Editing a minibinder against a ribosomal RNA methyltransferase

A lysine on a target loop stands out at this site, offering both a charged tip for polar partners and a hydrocarbon stem to pack against. The target is the 16S rRNA m(2)G 1207 methyltransferase of Piscibacillus halophilus, and the binder is a 76-residue minibinder. All structures and binding effects described here are computed, not measured.

Target sequence: MSDHYYSEKPTSKRNPSQFQTTLSSITLNFHSDEGVFSKKQVDFGTKTLVEHFKQPEDKGNLLDLGCGYGVIGITLAKRYPDHHVVMVDVNERAVELTKKNCEQNDVQNAEVLQSDGVAEVKDRQFNAVITNPPFRAGKKVVHQMVEDSFDVLNDQGELWVVVQKKQGAPSLKGKMESVFGNAEVVVRNKGYYVLRAIKFDSDIPV

Starting binder: SEQLEELAAMLEDIAETEELIADYDRKGREAGPDDPDAADNEYERRHLVIFLGELLEEFAEAAPEYARDLAARLRQ

On the binder's first helix, D13, E16, T17 and L20 surround that lysine, target K165, and D13 also reaches target R188 and Y193. On the second helix, D40 and E44 pair with target K139, E54 with K173, and E58 with R188. Binder Y43, H47, L48 and F51 cover a patch formed by target P170, S171 and Y193. Throughout, residues numbered above 76 are the target's. Each mutant is built on the template, the best design so far.

The first mutant is D13E+D40S+E54T+E58D, and its predicted binding is weaker than the template's. All four original acids form salt bridges, collectively reaching target K139, K165, K173 and R188. Removing or repositioning their charges plausibly disrupts those pairings, but the mutant has no reliable modelled pose to confirm it.

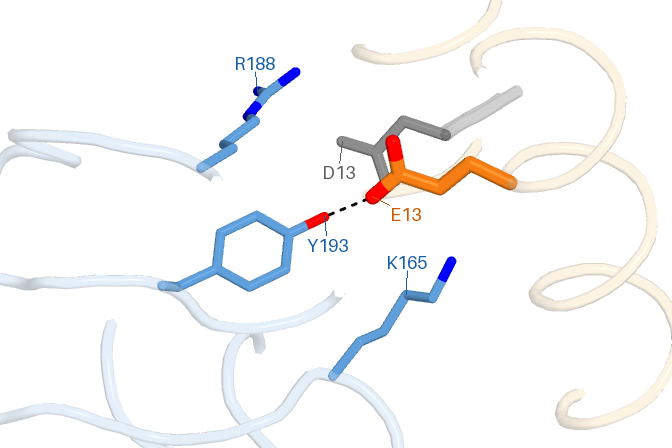
Binder edit D13E beside target K165, R188 and Y193, with the old side chain gray, the new one orange and target residues blue. These views use one predicted model apiece and draw its polar contacts as dashes; the text goes by what most predictions agree on, which may be fewer bonds.

With E16Q+E44H, the binder is a weaker predicted hit than the template. E16 pairs with target K165, while E44 pairs with K139 and hydrogen-bonds to S171. The replacements are largely neutral, so lost attraction to the lysines is a reasonable guess, although their placement is uncertain.

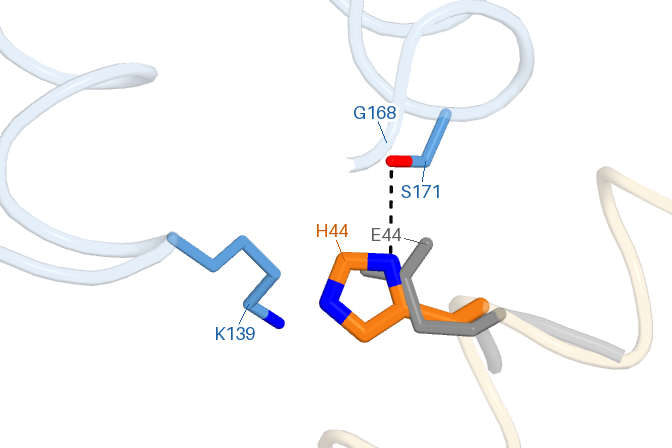
E44H with target K139, G168 and S171.

Applied to the template, D13V+Y43W is predicted to disfavor binding. Valine cannot reproduce the salt bridges from D13 to target K165 and R188, and tryptophan adds bulk where Y43 rests on S171. Without a dependable structure, either edit could be responsible.

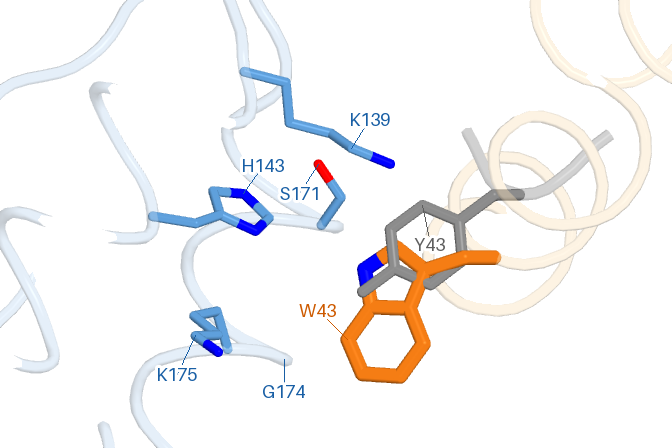
Y43W with target K139, H143, S171, G174 and K175.

For T17R+Y43N+E44T+H47Q, computed binding is far weaker than the template's. Arginine puts a positive charge where T17 hydrogen-bonds to target K165, and the other edits replace side chains touching K139, P170 or S171. Repulsion and lost packing may both contribute, but the new contacts are unresolved.

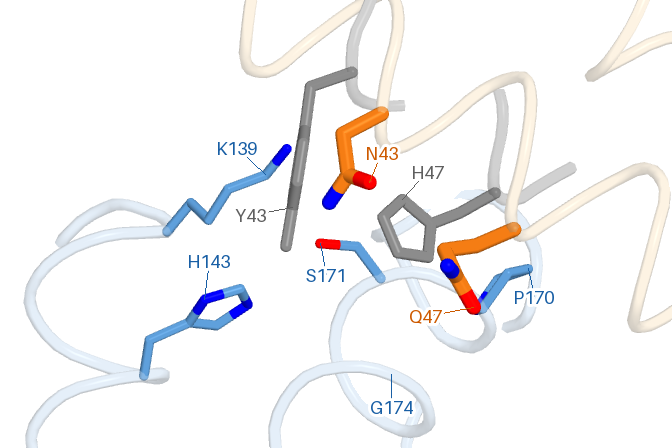
H47Q and Y43N near target K139, P170 and S171.

The binder carrying E16H+F51V is expected to be a far weaker hit than the template. It gives up an acid paired with target K165 and a ring lying against P170 and Y193. No trustworthy pose emerges, though valine may lose packing while offering no polar interaction in return.

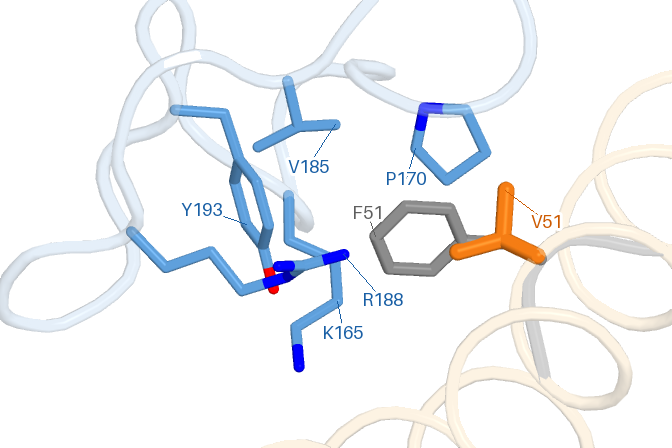
F51V, laid onto the earlier design's pose, with target P170, R188 and Y193.

Introducing L20M+F51Y is roughly neutral for predicted binding. Methionine lies against target K165 as leucine does. Tyrosine keeps the ring's contacts with P170 and Y193 and adds hydrogen bonds to R188 and Y193. Those bonds may only repay the cost of taking a hydroxyl out of water. The starting design remains the template.

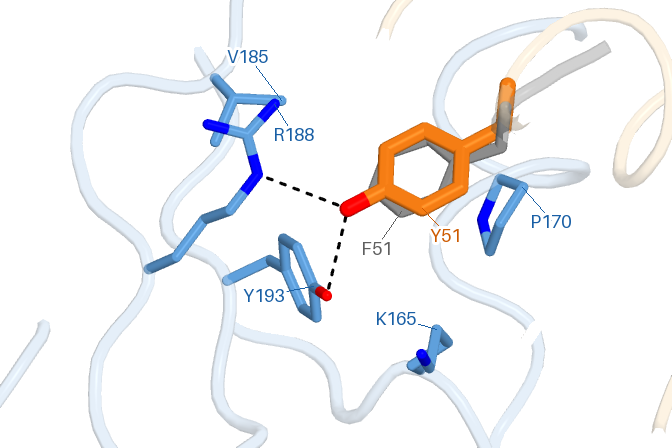
F51Y with target P170, R188 and Y193.

Next comes T17S+F51D, whose predicted binding is far stronger than the template's. Serine preserves the hydrogen bond to target K165. Aspartate still touches P170 and Y193, and adds a salt bridge to R188 and a hydrogen bond to Y193. Nearby, binder D13 releases R188 and Y193, L48 reaches K165, and E54 gains R188 while losing its close approach to the like-charged target E177. Charge pairing at position 51 is a likely explanation, though neither edit is tested alone. This mutant becomes the template.

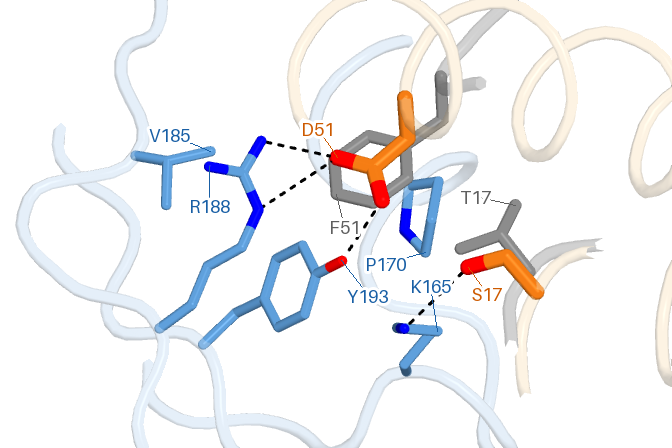
F51D and T17S with target K165, P170, R188 and Y193.

With E16D+Y43D, the binder is a stronger predicted hit than the template. The shorter D16 loses its salt bridge and only grazes target K165, while position 43 trades packing against S171 for a salt bridge to K139. The new pairing may outweigh the lost one. Both edits carry forward.

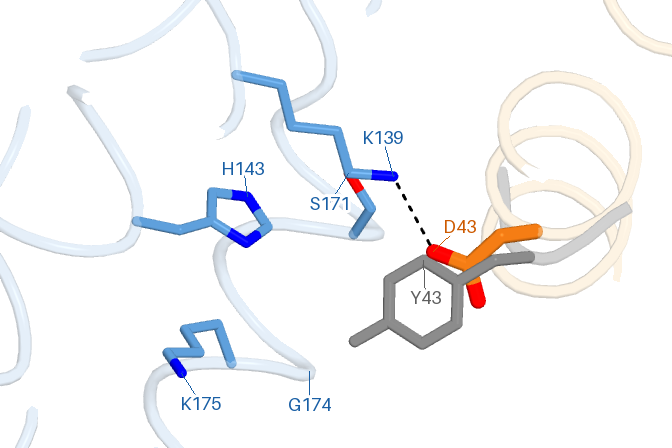
Y43D with target K139, H143 and S171.

Adding D13Q+L20R+E44Y+L55N strongly disfavors predicted binding. In the template, D13 and L20 contact target K165, L20 also meets K166, E44 engages K139 and S171, and L55 leans on R188. Removing acids and adding arginine probably suits this positive surface poorly, although the mutant cannot be placed with confidence.

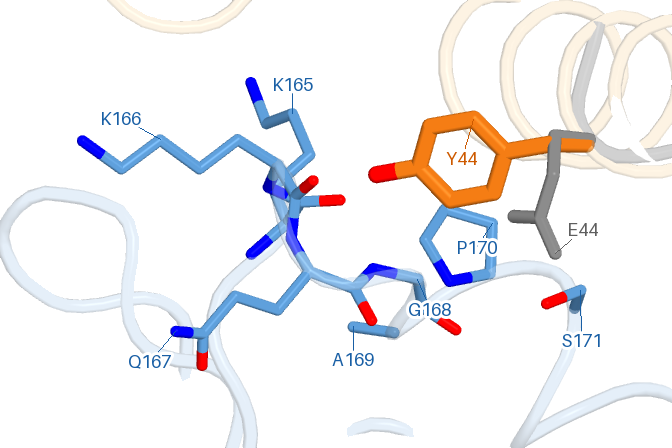
E44Y, laid onto the earlier design's pose, beside target residues K165 through S171.

For G28A+D40N+L55A+E57R, modelled binding is stronger than the template's. N40 hydrogen-bonds to target K139, which D40 by now only brushes, while A55 gives up most of leucine's contact with R188. Positions 28 and 57 have no consistent target contact before or after. Alanine in place of glycine may steady the first helix, but the contributions cannot be separated. All four edits join the template.

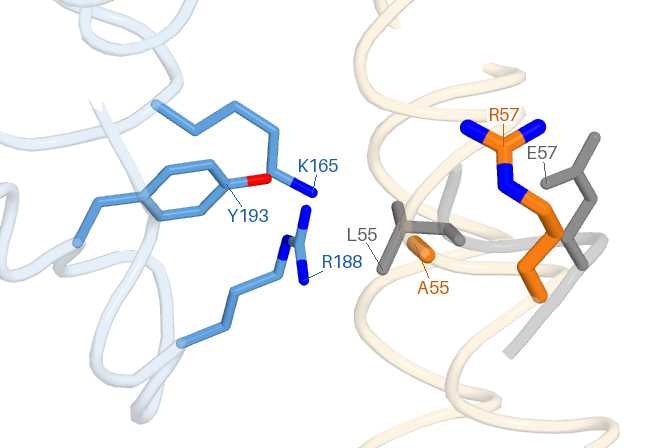
L55A and E57R with target K165, R188 and Y193.

The binder carrying D13E+S17T+N40D+H47A is a weaker predicted hit than the template. Positions 13 and 17 keep their bonds to target K165, E13 also reaches R188 and the G191 backbone, and A47 still touches P170 and S171. However, position 40 loses its hydrogen bond to K139, and binder D43 loses its salt bridge there. The loosening around K139 may outweigh the gains.

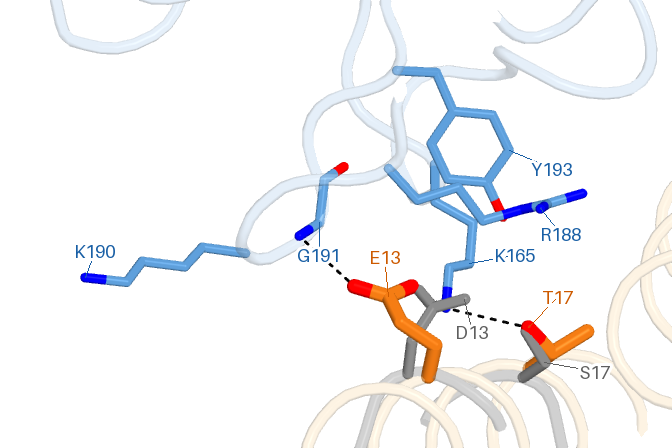
D13E and S17T with target K165, R188 and G191.

Applied to the template, D43S+H47F is predicted to disfavor binding heavily. Serine loses the salt bridge to target K139. Where histidine covers P170 and S171, phenylalanine meets A169, P170, K173, V185 and Y193, and the binder shifts. Binder E6 and D13 gain target K190, but N40 and E44 lose their bonds to K139, and L20 leaves K166. The broader packing apparently fails to compensate.

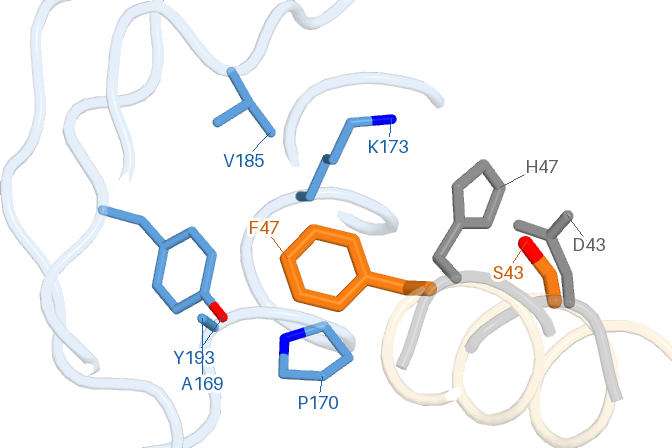
H47F and D43S, with the old binder laid onto the new pose, near target A169, P170, K173, V185 and Y193.

The next mutant, E44A+L48M+A55V+E58D, has far weaker computed binding than the template. M48 retains packing against target K165 and P170, D58 retains the R188 salt bridge, and V55 gains contact with R188. The conspicuous loss is at position 44, where alanine can neither pair with K139 nor hydrogen-bond to S171 as glutamate does. That makes E44A the leading suspect, though it is not isolated.

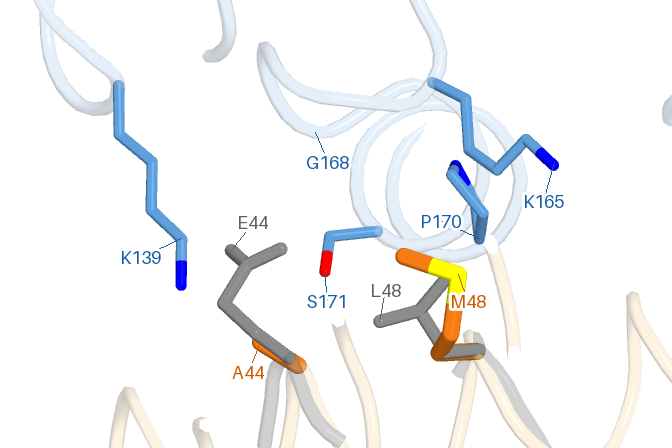
L48M and E44A with target K139, K165, P170 and S171.

With L20I+E44Y+H47L+A55Q, the binder is expected to be a far weaker hit than the template. Y44 exchanges glutamate's bonds for a hydrogen bond to the target K165 backbone and packing along G168, P170 and S171. I20 loses K166 and L47 loses S171, while Q55 engages R188 and Y193. The K165 salt bridge passes from binder D13 to D16, L48 leaves K165, and D43 no longer pairs with K139. Again, new contacts seem a poor substitute for holding K139.

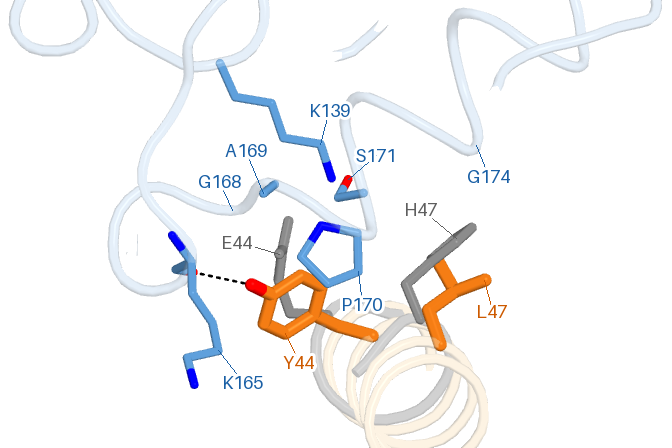
E44Y and H47L with target K139, K165, G168, P170 and S171.

Introducing L48V+A55D sharply disfavors predicted binding. Leucine rests against target K165 and P170, whereas the shorter valine scarcely reaches P170. D55 gains a salt bridge to R188, but binder D51, E54 and E58 already pair with that arginine. Lost packing, crowded negative charges or both could explain the result.

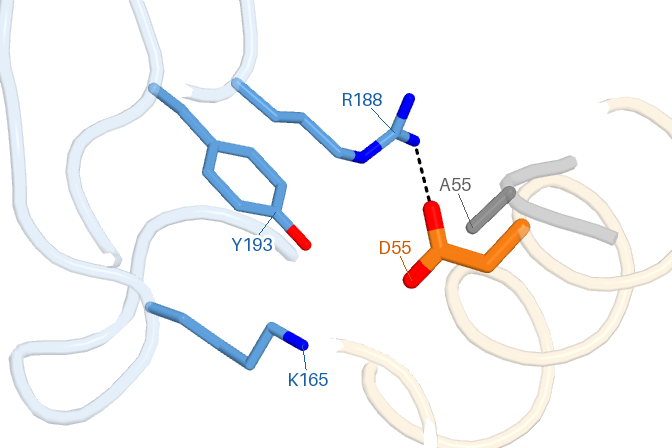
A55D with target K165, R188 and Y193.

The best design overall is the starting binder with E16D+T17S+G28A+D40N+Y43D+F51D+L55A+E57R. Its predicted binding is far stronger than the start's, and its interface is modelled with confidence.

Final binder: SEQLEELAAMLEDIADSEELIADYDRKAREAGPDDPDAANNEDERRHLVIDLGEALREFAEAAPEYARDLAARLRQ

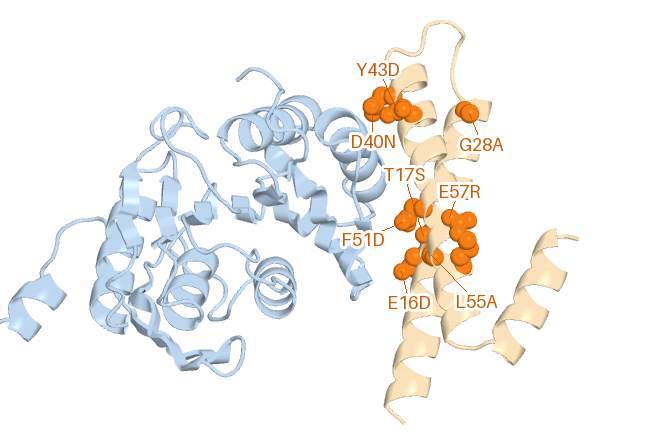
The final complex, with the target pale blue, the binder pale orange and side chains that differ from the start as orange spheres.

The predictions favor a binder that meets this target's positive charges with well-placed acids and hydrogen-bonding groups. Binder D13 and a small hydroxyl residue at 17 hold target K165. N40, D43 and E44 gather around target K139, with E44 also bonding to S171. D51, E54 and E58 serve target R188, with D51 also bonding to Y193 and E54 pairing with K173. Among these polar contacts, the favored packing comes from leucines at binder positions 20 and 48 and histidine at 47, which together cover target K165, K166, P170 and S171.

Because the edits come in groups, the cautions are inferences. The predictions argue against replacing E44, loosening the grip on target K139, removing the acid at 13 or placing arginine beside target K165. They also caution against shortening L48 while crowding another acid around target R188. Extra contacts appear to help little when they come at the expense of these anchors.